Side-chain edits at an antibody interface with a GIY-YIG nuclease family protein

The starting design is an antibody Fv that sits against strands and neighbouring helices of its target, a GIY-YIG nuclease family protein from Chryseobacterium. All structures and binding effects here are computed, not measured.

Target sequence: MCFCYILYSKSLDKYYVGSSCEDLQERLRKHLSNHKGYTSKTKDWIIVYFEEFPDKSSAYKRELQIKSWKSKIKILGLLKNSTG

Starting design: VH: EVQLLESGGGLVQPGGSLRLSCAASGFTNNYHVMSWVRQAPGKGLEWVSSIFTKVGVAYYADSVKGRFTISRDNSKNTLYLQMNSLRAEDTAVYYCARLKNKLSFYHNPLDVWGQGTTVTVSS VL: QAVLTQPASLSASPGASASLTCTLRSGISVGNYFIYWYQQKPGSPPQYLLRYDDDSDKQQGSGVPSRFSGSKDASANAGILLISGLQSEDEADYYCMITDGSDNVFGGGTKLTVL

Folding the sequences together gives this model.
């Protein structure tokens, strides 16, 4: 089981998109301890969204797709669901 | 029919512990973000905690951090709130609630609520 | 200062309109938040009414009548719940909510009385 996930930092007002086949709590812990990556800028990253995938390549393909949007508005659209 | 039913409330002394349960029916909660919201007598709503039930990632209000633990048993379709070191200000009706969007914590409403269970913390 | 401030009470006549405000504290802007609204009648749990960001991004809760609508007043830094054609069953407590980081933050609630 693999995941494509989105982190949010309130202090930076920024999103980060990643993928992993690790447990998401452990993956978040590694982001918060990473001293060289994009997420090393702050300690307030939280997981706000995820999707499940059967394998690593499909999770990574989804990560690249979301990153290709280069759009906070499109990410916000993904995070919400409209009914009605 | 989608329903949430809380249980486990009661009278407890300050410093004591209780575990609340929330039984879900009519949906599988393991793809939802589930929350606890409380309401003190005659007061407004206060968010307590939320969990991504599939992966176990949890968040807490500052007022309960370190004392309360949200958890779930997906095989029983049940959400829990372990409350330790209880204080008089924890006296409230505790509601279990579901976020509308299965895949997202952020920017989504609490669209299904249980009837609540009452916790009274008193000497 | 509370993150969200609502007036404690509001009265309006049957058939009239009520405008319920939810004011954000200084340092944050209503334009950056979805404003969620909930109704609670005595002895009952809250019920989701609607959310509002702008006219292109709003959502009505299931079964909620169209006479309930949301808006924002940027100059007042406030979300607004408008209830038109007031009915006696609209007498209830109304709460606004935002998501702020990992927190869901509620206003203190407004008791609406229909006279």
């Amino acid at each position: 089981m693999c995941f494509c996930y989105i982190l949010y930092s309130k202090s930076l007002d920024k999103y980060y998109v990643g993928s992993s086949c690790e447990d998401l709590q452990e993956r978040l812990r590694k982001h918060l301890s990473n001293h060289k990556g994009y997420t090393s800028k702050t300690k307030d990253w939280i997981i706000v969204y995820f999707e499940e995938f059967p394998d690593k390549s499909s999770a990574y393909k989804r990560e690249l797709q979301i990153k290709s949007w280069k759009s906070k508005i499109k990410i916000l659209g993904l995070l919400k669901n409209s009914t009605g | 029919e989608v329903q949430l039913l809380e249980s486990g409330g009661g009278l407890v002394q300050p410093g004591g512990s209780l575990r609340l349960s929330c039984a879900a029916s009519g949906f599988t909660n393991n793809y939802h973000v589930m929350s606890w919201v409380r309401q003190a007598p005659g007061k407004g709503l206060e968010w307590v905690s939320s969990i991504f039930t599939k992966v176990g990632v949890a968040y807490y209000a500052d007022s309960v951090k370190g004392r309360f633990t949200i958890s779930r048993d997906n095989s029983k379709n049940t959400l829990y709130l372990q409350m330790n070191s209880l204080r008089a200000e924890d006296t409230a009706v505790y509601y279990c609630a579901r976020l509308k969007n299965k895949l997202s914590f952020y920017h989504n409403p609490l669209d299904v609520w249980g009837q609540g269970t009452t916790v009274t913390v008193s000497s | 200062q509370a993150v969200l401030t609502q007036p404690a009470s509001l009265s309006a006549s049957p058939g009239a309109s009520a405008s319920l405000t939810c004011t954000l504290r200084s340092g944050i802007s209503v334009g950056n938040y979805f404003i969620y609204w909930y109704q609670q009648k005595p002895g009952s749990p809250p019920q989701y009414l609607l959310r509002y960001d702008d006219d292109s991004d709003k959502q009505q809760g299931s079964g909620v009548p169209s006479r309930f609508s949301g808006s924002k007043d940027a100059s007042a830094n406030a979300g607004i719940l408008l209830i038109s054609g007031l009915q006696s069953e609209d007498e209830a407590d109304y709460y606004c909510m935002i998501t702020d980081g990992s927190d869901n933050v509620f206003g203190g609630g407004t008791k609406l009385t229909v006279l």

HC and LC mark the antibody's heavy and light chains, and numbering is sequential along each chain. In CDR-H2, HC Phe52, Val55, Val57 and Tyr59 cover a largely hydrophobic target surface that includes Phe3, Leu24, Ile46, Ile47, Val48 and Phe50. CDR-H3 hydrogen-bonds to the backbone of target Val48 and Leu79. Salt bridges join HC Lys54 to target Glu52, LC Asp57 to target Lys80, and LC Asp100 to target Lys10. Each round edits the best design so far and is compared with it.

1. HC K54V + G56N is predicted to weaken binding. In the starting design, HC Lys54 lies against target Phe50 and pairs with Glu52, while the HC Gly56 backbone hydrogen-bonds to target Gln25. Valine cannot form the salt bridge, which may contribute, but the variant has no reliably modelled position and the two effects cannot be separated.

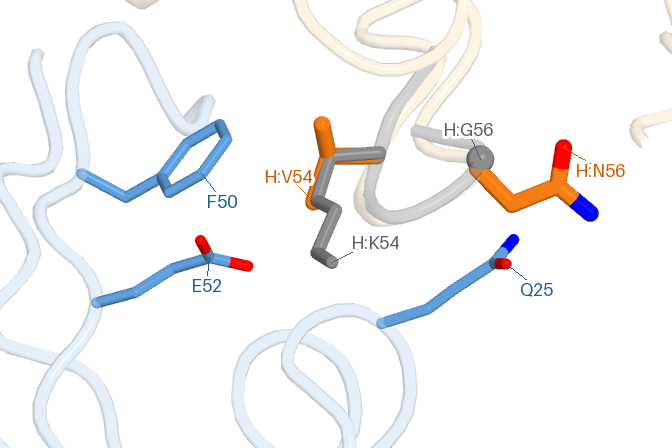
HC K54V + G56N near target Gln25, Phe50 and Glu52, with old side chains gray, new ones orange and target residues blue. Throughout, dashed lines are the polar contacts of just the one model drawn; a bond that most other predictions lack is treated as absent in the text.

2. HC G56N + LC G101N is also predicted to bind worse. LC Gly101 only grazes target Lys10 and Ile46, and where either asparagine would sit is uncertain. Glycine fits tight spaces and unusual backbone angles, so replacing it may disturb either loop. The starting design stays.

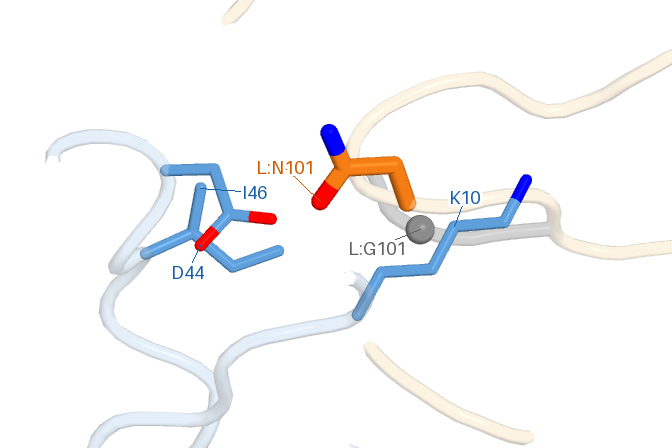
LC G101N near target Lys10, Asp44 and Ile46.

3. HC F105L + Y106L is expected to enhance affinity greatly. HC Leu105 keeps the backbone hydrogen bond to target Val48 and adds packing against it, while HC Leu106 touches target Tyr8, Val48 and Leu79 as tyrosine did. HC Lys102 gains hydrogen bonds to target Ser82 and contact with Gly84, although HC Ser104 and Asn108 each lose a hydrogen bond and LC Asp57 loses some packing. The smaller side chains may together let CDR-H3 settle more favorably. Both edits are carried forward.

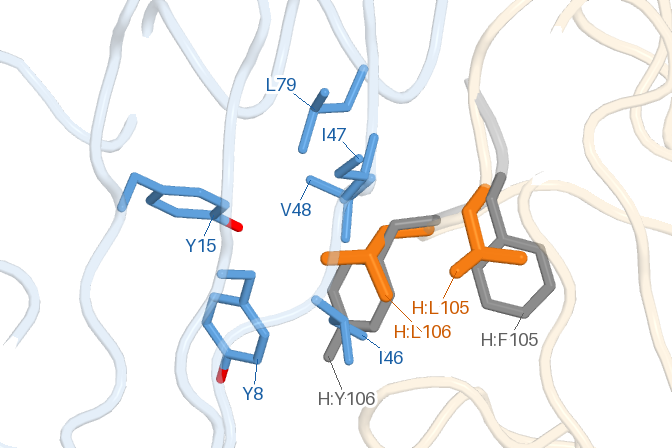
HC F105L + Y106L with target Tyr8, Val48, Leu79 and their neighbours.

4. HC L103F leaves predicted binding essentially unchanged. Both residues form a backbone hydrogen bond with target Phe50 and rest against Phe50 and Gly84. The ring appears to offer nothing extra, and leucine stays.

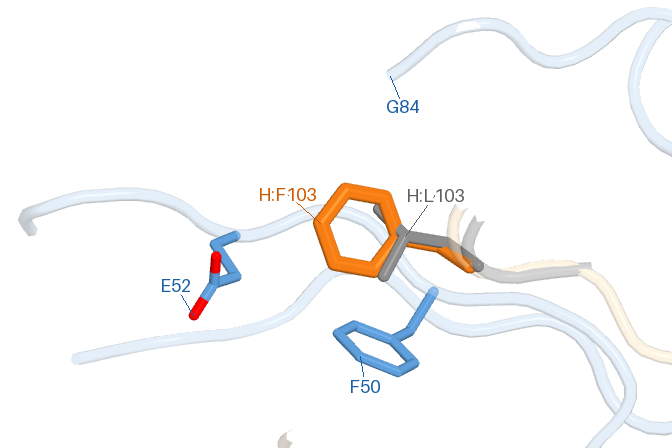
HC L103F beside target Phe50, Glu52 and Gly84.

5. With HC Y59A, the antibody is predicted to bind far more weakly. The tyrosine lies against target Ile46 and hydrogen-bonds to the backbone of Ile47. Alanine has neither ring nor hydroxyl, so it probably gives up both interactions, though the variant cannot be placed with confidence.

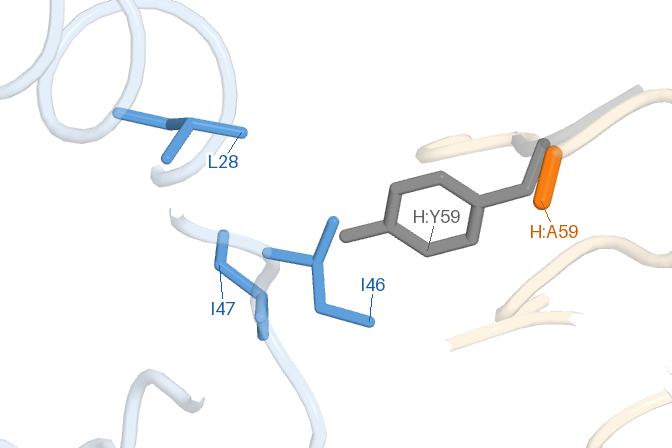
HC Y59A, laid onto the earlier design's pose, near target Leu28, Ile46 and Ile47.

6. HC F52D + K102R is expected to reduce affinity sharply. HC Phe52 covers target Ile47, Val48 and Phe50, and HC Lys102 holds the target's tail from Ser82 to Gly84. Burying aspartate against hydrophobic residues is a likely penalty, but the modelled complex is unreliable and arginine may share the responsibility.

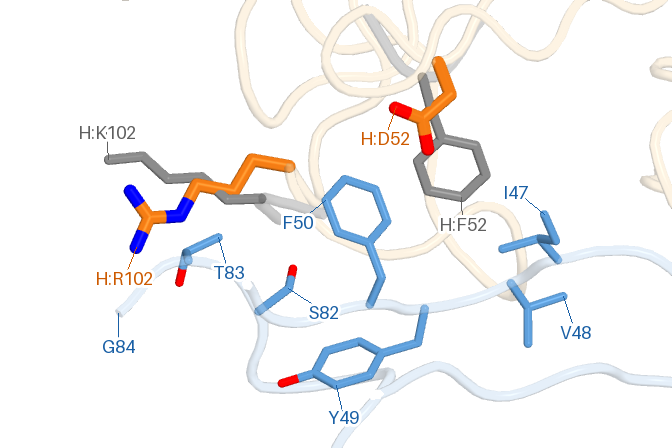
HC F52D + K102R with target Ile47 to Phe50 and Ser82 to Gly84.

7. HC K54R + V55I is predicted to strengthen binding. The partners are unchanged: HC Arg54 touches target Phe50 and forms the salt bridge with Glu52, and HC Ile55 meets target Phe3, Leu24 and Phe50. Arginine's broad charged group may engage the glutamate better, or isoleucine's extra carbon may fill the patch more completely. The pair joins the best design so far.

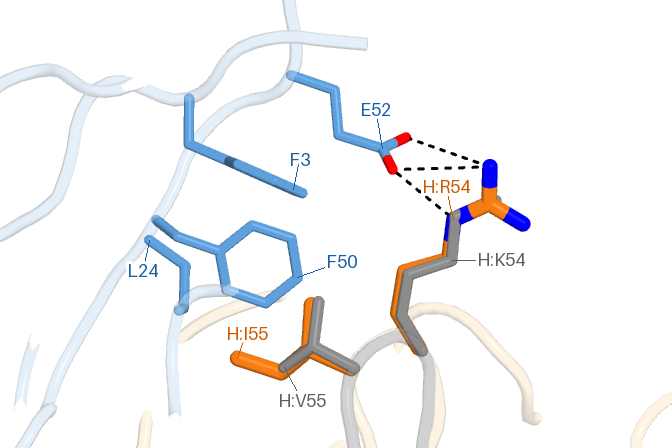
HC K54R + V55I against target Phe3, Leu24, Phe50 and Glu52.

8. HC L103G + L105I is predicted to bind much worse. HC Gly103 retains the backbone bond to target Phe50 but loses leucine's packing against Tyr49, Phe50 and Gly84, and HC Lys102 also loses touch with target Gly84. HC Ile105 preserves the contacts with target Val48. Lost packing and a looser loop at HC position 103 are plausible causes, although that edit is not tested alone.

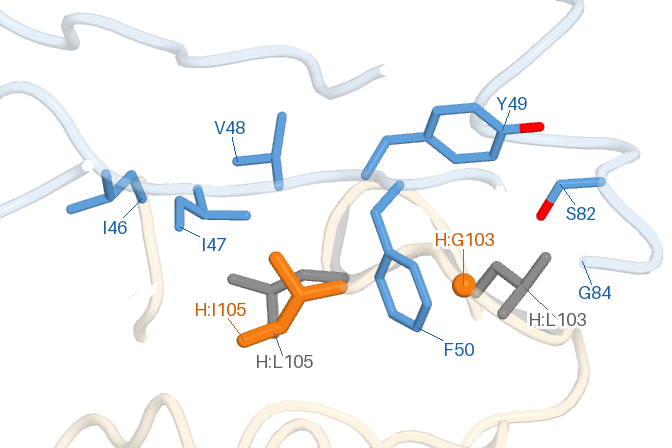
HC L103G + L105I with target Ile46 to Phe50, Ser82 and Gly84.

9. HC R54H + I55V is predicted to weaken binding substantially. Both positions keep their packing partners, but histidine, usually neutral, makes a hydrogen bond to target Glu52 in place of the salt bridge. Loss of charge, perhaps with valine's smaller bulk, seems to outweigh a regained bond from HC Asn108 to target Leu79.

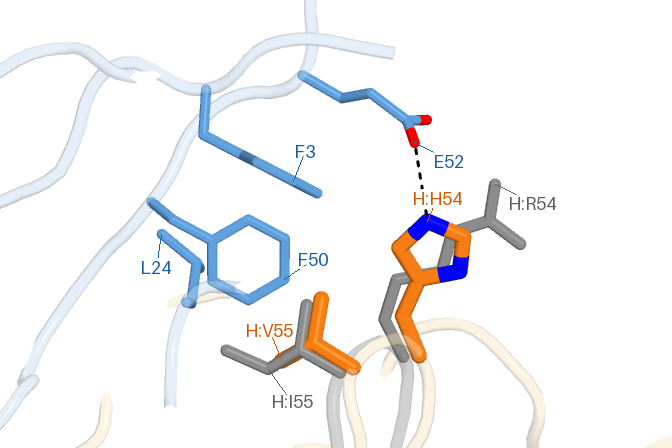
HC R54H + I55V beside target Phe3, Leu24, Phe50 and Glu52.

10. A large drop in affinity is expected from HC F52L + Y59H. The two original rings together cover target Ile46, Ile47, Val48 and Phe50. Leucine offers less flat surface, and histidine may fall short of the backbone that tyrosine's hydroxyl reaches. No dependable structure emerges to check either idea.

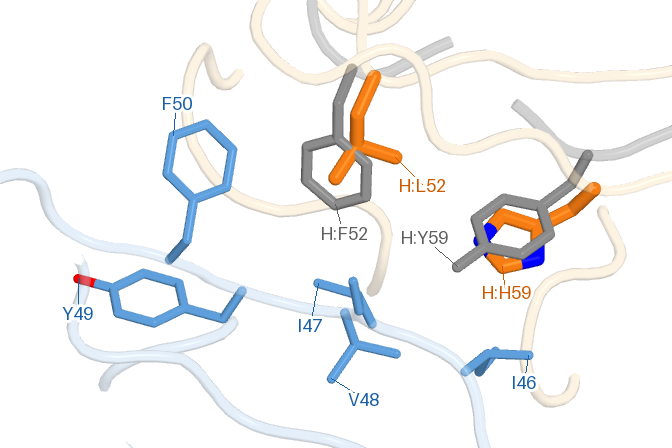
HC F52L + Y59H along target Ile46 to Phe50.

11. HC G56Q + LC S102I is predicted to bind much more weakly. HC Gln56 keeps the backbone bond to target Gln25, and LC Ile102 packs against target Ile46, which serine only brushed. HC Lys102 loses one bond to target Ser82, while HC Asn108 gains one to target Leu79. These small shifts do not explain so large an effect.

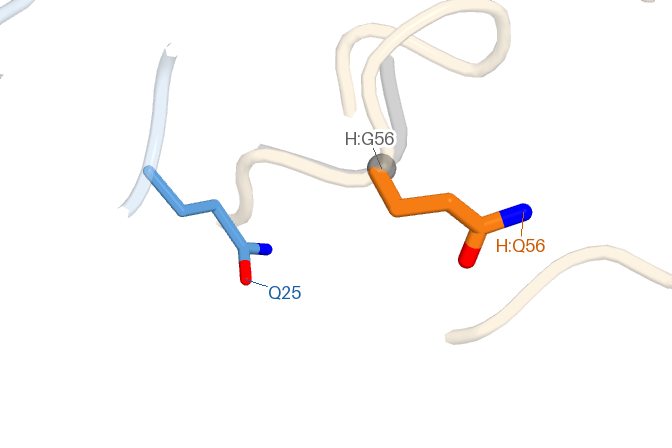
HC G56Q beside target Gln25.

12. HC F52W is expected to reduce affinity greatly. Tryptophan keeps phenylalanine's partners, adds target Tyr49 and hydrogen-bonds to the backbone of Ile47. Target Ile47 meanwhile trades contact with HC Val57 for contact with HC Ile55. The larger ring may distort the fit of CDR-H2, a cost that its added contacts would not reveal.

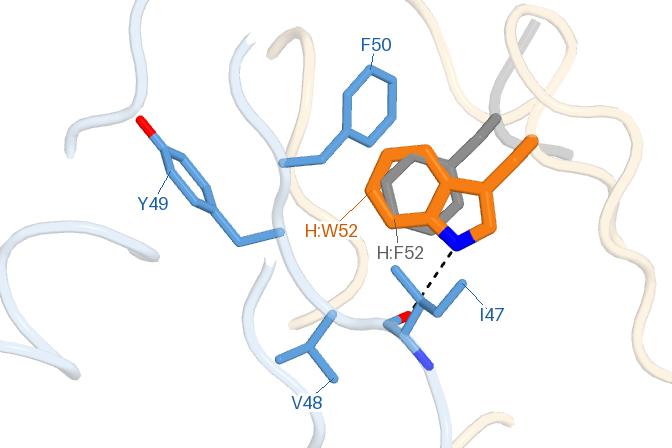
HC F52W against target Ile47, Val48, Tyr49 and Phe50.

13. HC L103I + LC F34N is predicted to bind worse. HC Ile103 still touches target Tyr49 and Phe50 but loses Gly84 and the backbone bond to Phe50, perhaps because it branches close to the main chain. LC Phe34 rests on target Leu76 and Lys80, whereas asparagine scarcely reaches Lys80. LC Asp53 gains a salt bridge to that lysine. Either edit could account for the result.

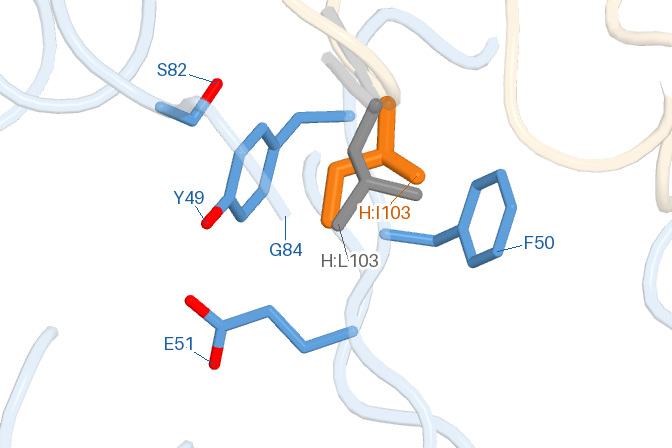
HC L103I near target Tyr49, Phe50, Glu51, Ser82 and Gly84.

14. LC F34W + D57S is predicted to weaken binding severely. Tryptophan touches target Lys80 but not Leu76, and serine gives up the salt bridge to Lys80. The CDR-H3 hydrogen bonds shift as in round 11. Removing a negative charge beside the lysine is a likely cost, though tryptophan's bulk may matter too.

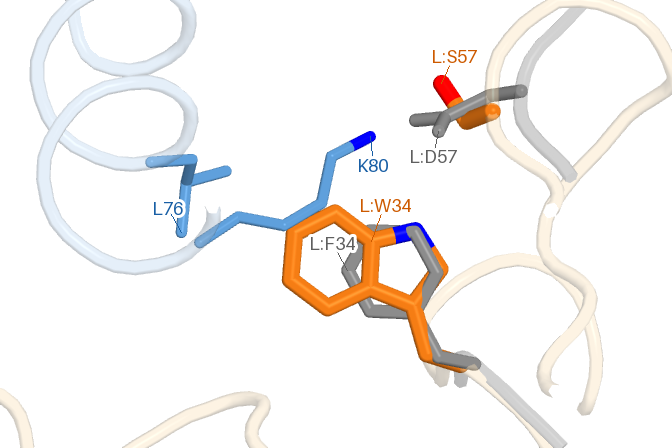
LC F34W + D57S beside target Leu76 and Lys80.

15. With LC F34D, the antibody is predicted to bind more tightly. Aspartate exchanges packing against target Leu76 and Lys80 for a salt bridge to Lys80, and LC Asp53 forms another. The similarly sized but neutral asparagine in round 13 hardly engages this lysine, which suggests that charge is what helps. The edit is kept.

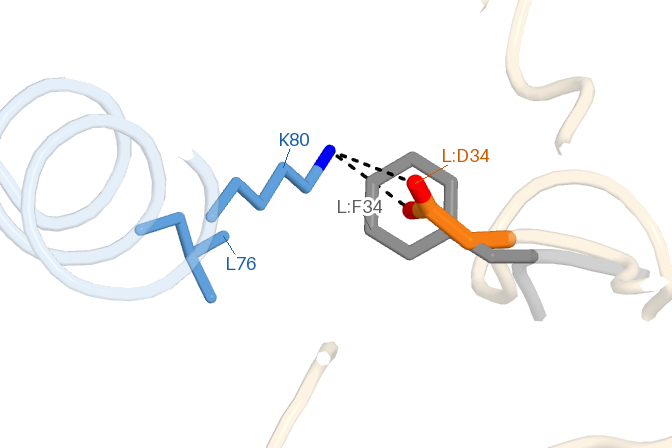
LC F34D beside target Leu76 and Lys80.

The best design overall comes from round 15. It carries HC K54R + V55I + F105L + Y106L and LC F34D, has a confidently modelled interface, and is predicted to bind far better than the start.

Final design: VH: EVQLLESGGGLVQPGGSLRLSCAASGFTNNYHVMSWVRQAPGKGLEWVSSIFTRIGVAYYADSVKGRFTISRDNSKNTLYLQMNSLRAEDTAVYYCARLKNKLSLLHNPLDVWGQGTTVTVSS VL: QAVLTQPASLSASPGASASLTCTLRSGISVGNYDIYWYQQKPGSPPQYLLRYDDDSDKQQGSGVPSRFSGSKDASANAGILLISGLQSEDEADYYCMITDGSDNVFGGGTKLTVL

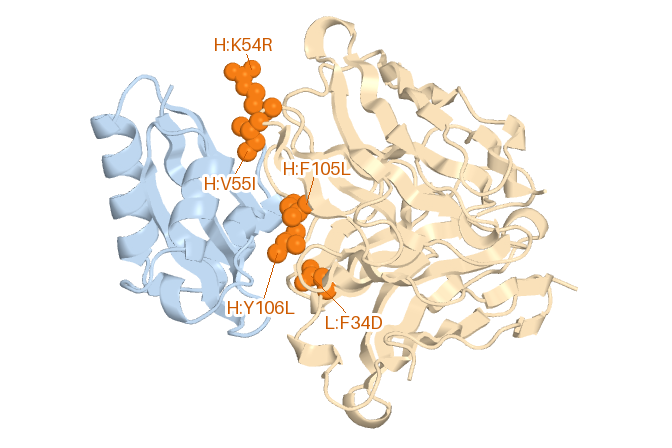
The final complex, with the target pale blue, the antibody pale orange and side chains that differ from the start as orange spheres.

Against this target, the predictions favor closely fitted hydrophobic groups over the strand from Ile46 to Phe50, with complementary charges around them. In CDR-H2, that means HC Phe52 and Tyr59 on the strand, together with the pairing of HC Arg54 at target Glu52 and HC Ile55 on the adjacent hydrophobic patch. In CDR-H3, they favor leucines at HC positions 105 and 106, leucine or phenylalanine at 103, and backbone hydrogen bonds to target Val48 and Ser82. On the light chain, they favor acidic groups, with LC Asp34, Asp53 and Asp57 around target Lys80.

The predictions argue against both shrinking HC Tyr59 and enlarging HC Phe52. On the less direct evidence of paired edits, they also disfavor replacing HC Gly56, putting a small or charged residue at HC position 52, stripping the side chain from HC position 103, and removing the charges that face target Glu52 and Lys80.